The surface this antibody Fv covers on Cas2, a CRISPR-associated endoribonuclease from Neisseriaceae, has two parts: a helix carrying a pair of arginines, and a neighboring, largely hydrophobic patch of strands and loop. All structures and outcomes here are computational, predicted by a model rather than measured in an assay.

Target sequence: MRHLIAYDIADPHRLQKAHRYLAQQAVPLQNSVFLHIGSRAEARNCFDTLCKMLDAKQDDLRFYPLPNGSIIRTLGKTTLPDGIILGDTGI

Starting design: VH: EVQLVQSGAEVKKPGSSVKVSCKASGYTFTDAYMHWVRQAPGQGLEWIGEIYPEGSVANYNQKFKDRATLTVDKSTSTAYMELSSLRSEDTAVYYCARGLEGEYIDAGFAIWGQGTLVTVSS VL: DIQMTQSPSSVSASVGDRVTITCKASQGIRNELAWYQQKPGKSPKLLIYAANTLASGVPSRFSDSGSGTDFTLTISSLQPEDFATYFCQQYYDDALTFGGGTKVEIK

Predicted complex (target, then binder):
């Protein structure tokens, strides 16, 4: 299963903590946007762990399911991590 | 009030297809998975698959992967389950179901449609 | 897929009895288990999710114990409205699966 993770975190300390965790669990796509590839259980564990780090009143966290074979189109200079396949085979 | 209202009962011949509808109301249709579950007469529950309306992201039970197609119409807040190449063993009540409110990733099915009986007989 | 084995397949009981139903997963599912009640001709009703959390409006006589692979639904004092079939369900795996069901009948 693939999920797009997008967040807006108000506090710099909570932001740093969430980013460190996500860098271990997911692929960074752009600032505050990650791609999580895993089982339903892994995605739920990731979401629940982030919720424990965040403030529901000040922060925004979203998980969007992505279709298999999704295509990423880019404008500008973008650096993706090694091993990411772009185009018709998708992420 | 959250409601899932399904289409009426159908009688089908072997080898044909059926398409069951599930109209959602009382919540934001694009915010939750819709699940499909069936129950043969006197039998247990069997998960067919799920669809996330935004982007039409579908996952299927491998048993049904080649015969089931899940779709949505976001403009009418309606989910559809199509089952092809029907057999007598496909005679069942078919349910749509939604997960708990506030659960982005499902944690059980809190809201169920009333069920649609599909009878497959020659 | 994760197989969910319920036992017993049926139980005969009287009003006021304590009833226990077991559900075993073929592999660890953490606490990602739900219980449903179904009466004849009706849709299933969610009783319990996350292994031990009562759904809204469910009486406190319903409870679950266990985690990982072994789960037990308990009805502490059976009421007339509790005669039904009960199903467990795991939502840990990508393929969601149900137990075979347990019919609770009047003795």
């Amino acid at each position: 299963m693939r999920h797009l993770i997008a967040y807006d975190i108000a506090d710099p300390h909570r932001l740093q903590k969430a980013h460190r965790y996500l860098a271990q669990q997911a692929v960074p796509l752009q600032n505050s946007v990650f791609l999580h590839i895993g089982s339903r259980a892994e995605a739920r564990n990731c979401f629940d762990t982030l919720c424990k780090m965040l403030d529901a009143k000040q922060d925004d966290l979203r998980f969007y399911p992505l279709p298999n074979g999704s295509i990423i189109r880019t404008l500008g200079k973008t650096t993706l991590p090694d091993g990411i396949i772009l185009g018709d085979t998708g992420i | 009030e959250v409601q899932l209202v399904q289409s009426g009962a159908e009688v089908k011949k072997p080898g044909s297809s059926v398409k069951v509808s599930c109209k959602a109301s009382g919540y934001t249709f694009t915010d939750a998975y819709m699940h499909w579950v069936r129950q043969a007469p006197g039998q247990g529950l069997e998960w067919i698959g799920e669809i996330y309306p935004e982007g039409s992201v579908a996952n299927y039970n491998q048993k049904f992967k080649d015969r089931a197609t899940l779709t949505v119409d976001k403009s009418t807040s309606t989910a559809y389950m199509e089952l092809s190449s029907l057999r007598s063993e496909d005679t069942a009540v078919y349910y749509c179901a939604r997960g708990l409110e506030g659960e982005y990733i499902d944690a059980g099915f809190a809201i169920w449609g009333q069920g649609t009986l599909v009878t497959v007989s020659s | 897929d994760i197989q969910m084995t319920q036992s017993p397949s049926s139980v005969s009981a009287s009003v006021g009895d304590r009833v226990t139903i077991t559900c075993k997963a073929s592999q660890g599912i953490r606490n990602e288990l739900a219980w449903y009640q179904q009466k004849p001709g009706k849709s299933p009703k969610l009783l319990i999710y996350a292994a031990n959390t009562l759904a809204s409006g469910v009486p406190s006589r319903f409870s679950d114990s266990g985690s990982g692979t072994d789960f037990t639904l308990t009805i502490s004092s059976l009421q007339p409205e509790d005669f039904a079939t009960y199903f467990c369900q795991q939502y840990y795996d990508d393929a969601l699966t149900f137990g075979g069901g347990t019919k609770v009948e009047i003795k």

Residues are numbered sequentially along each chain, and the binder's are marked heavy or light. Each mutant is built on, and compared with, the best design so far, called the template.

## Mutant 1

What happens with heavy A32Y, heavy Y104P and light A95T?

Result: The mutant ranks better and becomes the template. In CDR-H3, heavy Y104 lies against target F47, F63 and P65, while proline keeps only F47. Proline may make up for this by stiffening the loop, but the other edits could also contribute, although neither position makes steady contact.

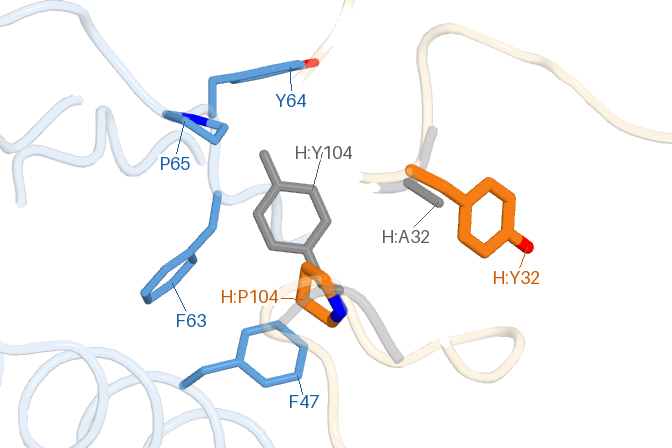
Heavy Y104P and A32Y with target F47, F63, Y64 and P65, showing old side chains in gray, new ones in orange and target residues in blue. Only one of the repeated predictions is pictured each time, with dashes for its possible hydrogen bonds; some don't hold up in repeat predictions, and the text doesn't count them.

## Mutant 2

How do heavy I105W, light Y92R and light D94Q fare?

Result: Predicted affinity falls, and the template stays. In the template, heavy I105 rests on target A43 and R44, light Y92 on A41, and light D94 hydrogen-bonds with R40. The mutant has no reliable pose, so crowding by tryptophan or repulsion near the target's arginines are only possibilities.

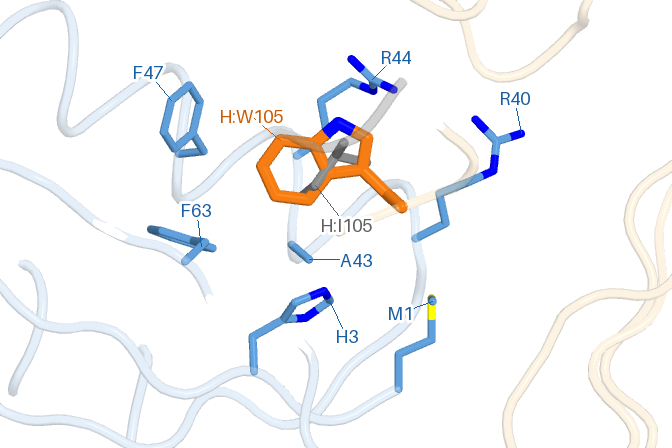
Heavy I105W with target residues including A43, R44 and F47.

## Mutant 3

What comes of two smaller side chains, heavy S56G and light R30S?

Result: This pair is far inferior by the score and is dropped. Heavy S56, in CDR-H2, has no steady contact, and light R30, in CDR-L1, only grazes target A41 and N45. Such sparse contacts do not explain why the model can no longer place the binder confidently.

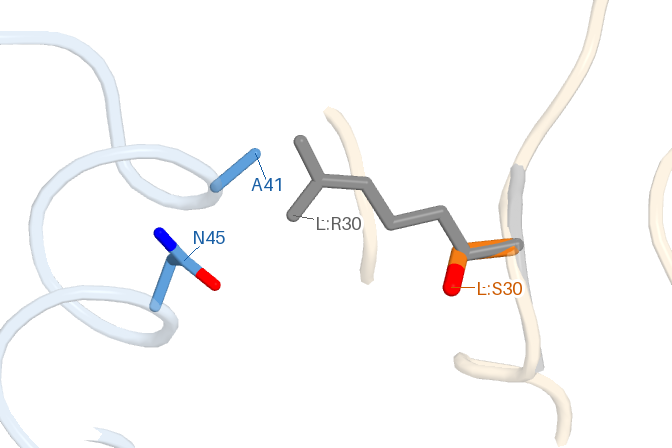
Light R30S, laid onto the template's pose, with target A41 and N45.

## Mutant 4

What if two glutamates change, through heavy E103T and light E32D?

Result: The design is a better predicted binder, and both edits carry forward. Light D32 keeps the packing and salt bridge with target R44 using a shorter, less flexible side chain. Heavy T103 meets target P65, where glutamate had no steady partner. Heavy N59 also picks up target M1, and heavy P104 reaches F63. Either edit could account for the gain.

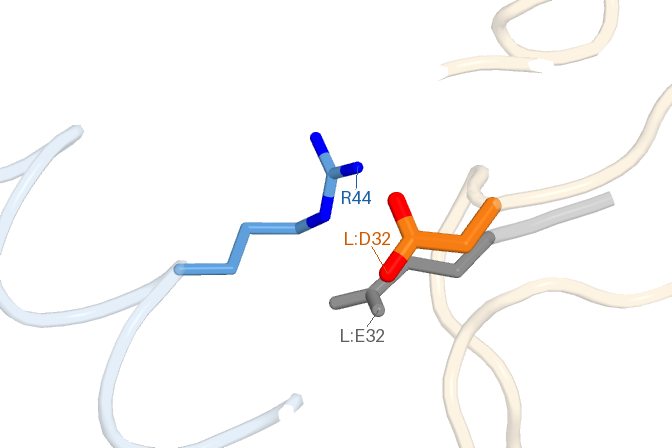
Light E32D with target R44.

## Mutant 5

How does the interface take two new aromatics, heavy N59W and light D93Y?

Result: The mutant ranks far worse and is set aside. Heavy W59 still touches target M1, and light Y93 keeps the backbone hydrogen bond to R40. Heavy P104 trades target F47 for P65, while heavy I105 gains F63. That shift, or the loss of an acid near R40, may be the cost.

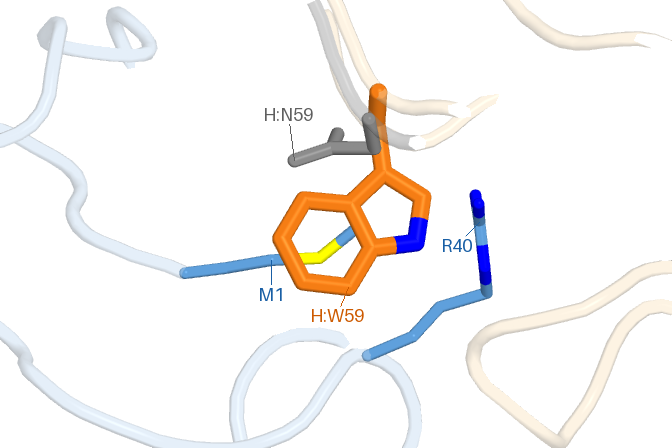
Heavy N59W with target M1 and R40.

## Mutant 6

What do heavy P104E and light D94N do?

Result: Predicted affinity falls sharply, so neither is kept. Proline sits against target F47 and F63, whereas glutamate only brushes them, L61 and R62. A charge plausibly suits this aromatic patch poorly. Light N94 preserves the hydrogen bonds to target R40 but gives up a negative charge, which may also matter. Elsewhere, heavy N59 loses target M1, which light N94 now touches.

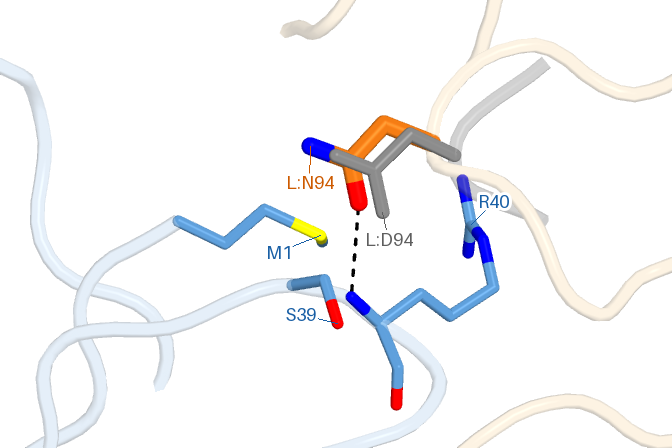
Light D94N with target M1, S39 and R40.

## Mutant 7

Where do light D32G and light L96F leave the design?

Result: By the model, it is much less likely to bind, and the template holds. Glycine removes the side chain that pairs with target R44, while phenylalanine replaces a leucine lying against R40. The missing salt bridge is a reasonable suspect, but there is no dependable pose to check.

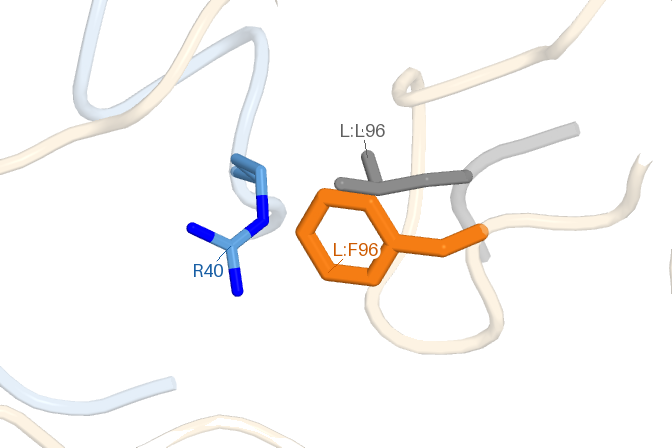
Light L96F with target R40.

## Mutant 8

What follows from heavy E50Y, heavy I105W and light R30I?

Result: The trio makes a far poorer predicted binder and is discarded. Tyrosine cannot reproduce the salt bridge from heavy E50 to target R40, and tryptophan may be too large where heavy I105 meets R44 and F47. Light R30 has only glancing contacts to lose. With the pose uncertain, these remain inferences.

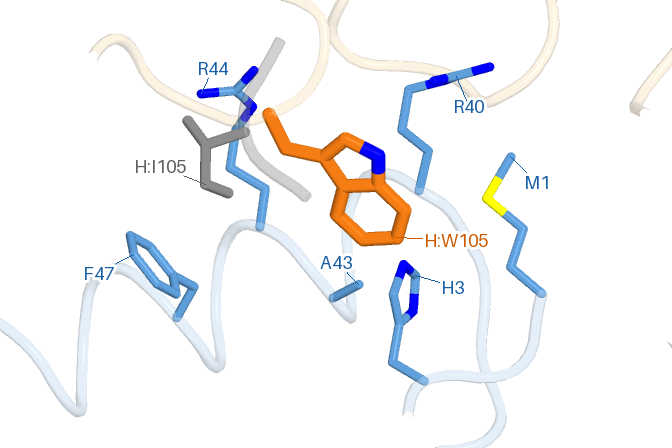
Heavy I105W, laid onto the template's pose, with target residues including R40, R44 and F47.

## Mutant 9

How do heavy F109L, light N31K and light L96W compare?

Result: Predicted affinity rises, giving a new template. Light W96 lies against target R40 as leucine did, and its broad ring may suit arginine's flat, charged end. Heavy I105 gains contact with target histidine H3 and a backbone hydrogen bond to R44. The other two edited positions make no steady contact, though they could act indirectly.

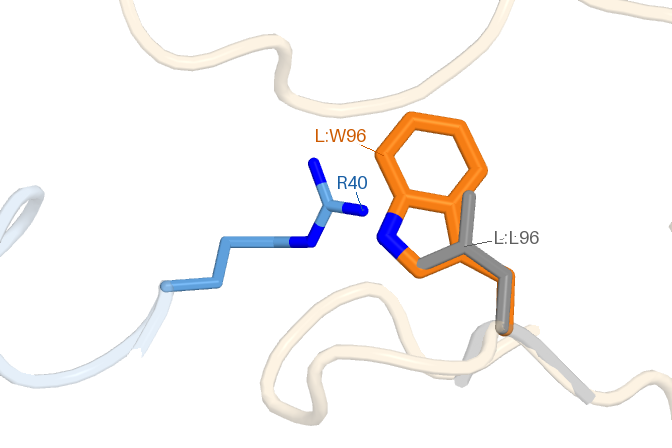
Light L96W with target R40.

## Mutant 10

What is the effect of two conservative edits, heavy L100V and light R30K?

Result: The mutant is superior by the score and takes over as template. Heavy position 100 has no steady contact before or after. Light R30 by now hydrogen-bonds to target N45, which lysine merely skims, so the contacts do not explain the improvement.

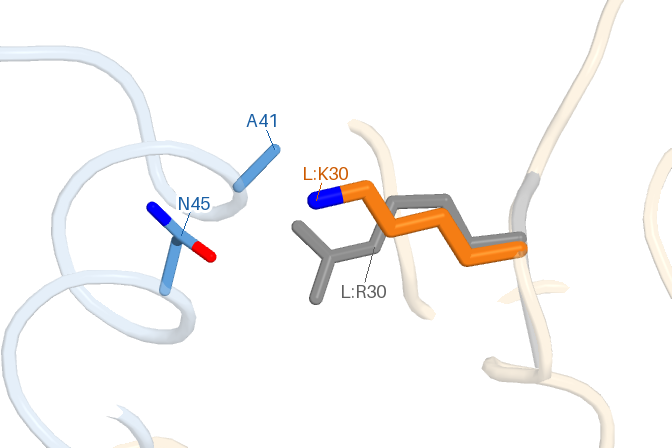
Light R30K with target A41 and N45.

## Mutant 11

What about heavy E50Q, heavy I105M and light Y92F?

Result: This combination ranks far worse and is not kept. No trustworthy pose emerges. Glutamine removes the charge that pairs with target R40, and flexible methionine replaces a branched side chain fitted against H3, A43 and R44. Light Y92, which contacts target A41, loses its hydroxyl. The three effects cannot be separated.

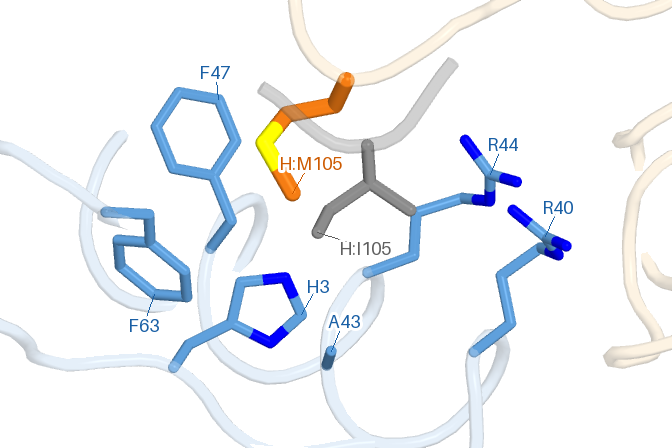
Heavy I105M, laid onto the template's pose, with target residues including H3, A43 and R44.

## Mutant 12

How does CDR-L3 respond to light Y91Q and light D94W?

Result: Binding becomes much less likely, by the model, and the template is unchanged. Light Y91 gives up the ring that lies against target R44. Tryptophan at light 94 lacks the carboxylate that accepts a hydrogen bond from the backbone of target R40. Either loss could explain why the model finds no convincing pose.

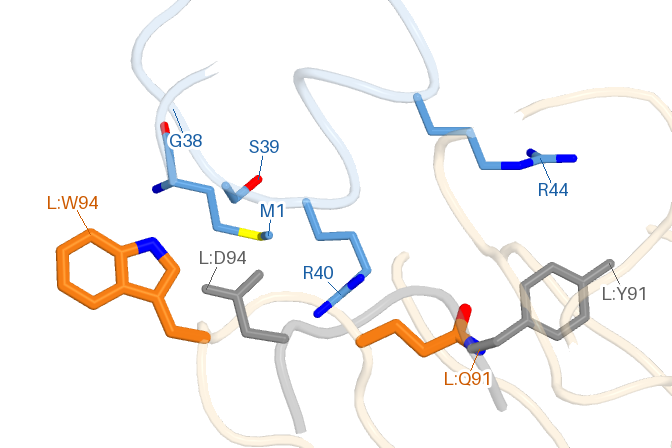
Light D94W and Y91Q with target M1, G38, S39, R40 and R44.

## Mutant 13

What does pairing heavy Y33W with light D94Q bring?

Result: The pair is far inferior by the score and is left behind. Heavy Y33, in CDR-H1, rests on target P65, where a larger ring may not fit. Glutamine is longer than aspartate and neutral, which could disturb the bonds to target R40. The pose is too uncertain to tell.

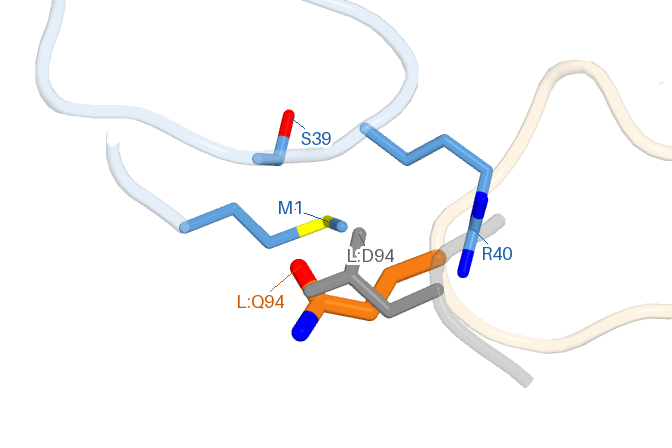
Light D94Q with target M1, S39 and R40.

## Mutant 14

How do heavy Y33H, light D32N and light D94P turn out?

Result: Predicted affinity falls steeply, and the template stands. The edits shrink the ring on target P65 and remove acids beside both R44 and R40. Proline also lacks a backbone NH and may reshape CDR-L3. The binder cannot be placed with confidence, leaving the cause open.

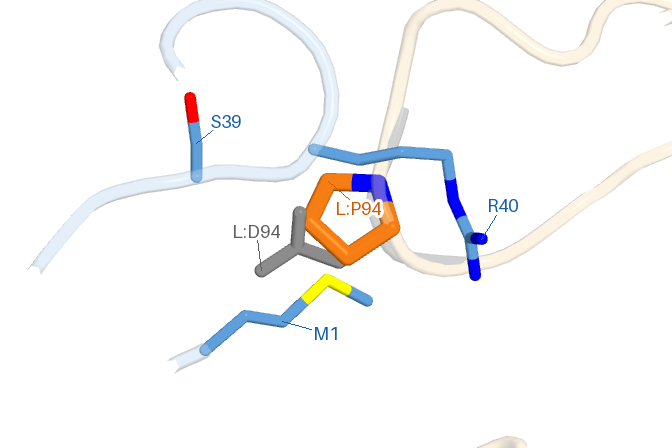
Light D94P, laid onto the template's pose, with target M1, S39 and R40.

## Mutant 15

What happens in CDR-L1 with light K30S and light D32E?

Result: The mutant is a much poorer predicted binder and is rejected. Glutamate retains the packing and salt bridge with target R44, and serine loses only a faint touch on N45, so contacts hardly explain the drop. It fits a preference for aspartate at light 32, against serine at light 30, or both.

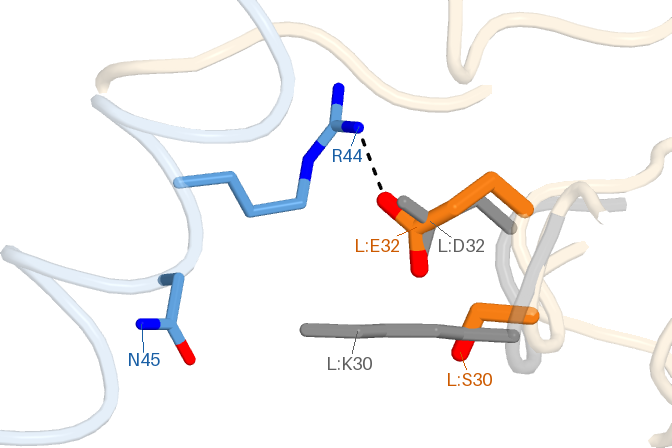
Light D32E and K30S with target R44 and N45.

## The final design

Mutant 10 is the overall best, ranking far better than the start, with a confidently predicted interface. It carries heavy A32Y, L100V, E103T, Y104P and F109L, plus light R30K, N31K, E32D, A95T and L96W.

Final sequence: VH: EVQLVQSGAEVKKPGSSVKVSCKASGYTFTDYYMHWVRQAPGQGLEWIGEIYPEGSVANYNQKFKDRATLTVDKSTSTAYMELSSLRSEDTAVYYCARGVEGTPIDAGLAIWGQGTLVTVSS VL: DIQMTQSPSSVSASVGDRVTITCKASQGIKKDLAWYQQKPGKSPKLLIYAANTLASGVPSRFSDSGSGTDFTLTISSLQPEDFATYFCQQYYDDTWTFGGGTKVEIK

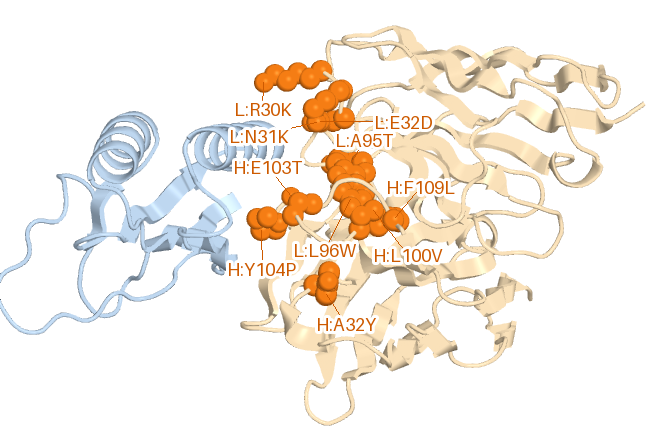
The final complex, with the target pale blue, the binder pale orange and side chains that differ from the start as orange spheres.

## What this target wants

The predictions favor an acid and an aromatic ring at each of the two target arginines: heavy E50 and light W96 for R40, light D32 and Y91 for R44. Backbone hydrogen bonds from light 91 to 94 and heavy I105 and D106 also hold the helix, and the short side chain of light D94 engages the backbone of target R40.

On the hydrophobic patch, they favor compact, nonpolar heavy P104 against target F47 and F63, with branched heavy I105 alongside. Heavy Y33, Y52 and V57 cover target P65, and heavy N59 meets M1.

Because edits always come in groups, the warnings are tentative. The predictions argue against removing the acids at heavy 50 or light 32, 93 and 94, placing charge at heavy 104, replacing heavy Y33 or I105, and putting serine at light 30.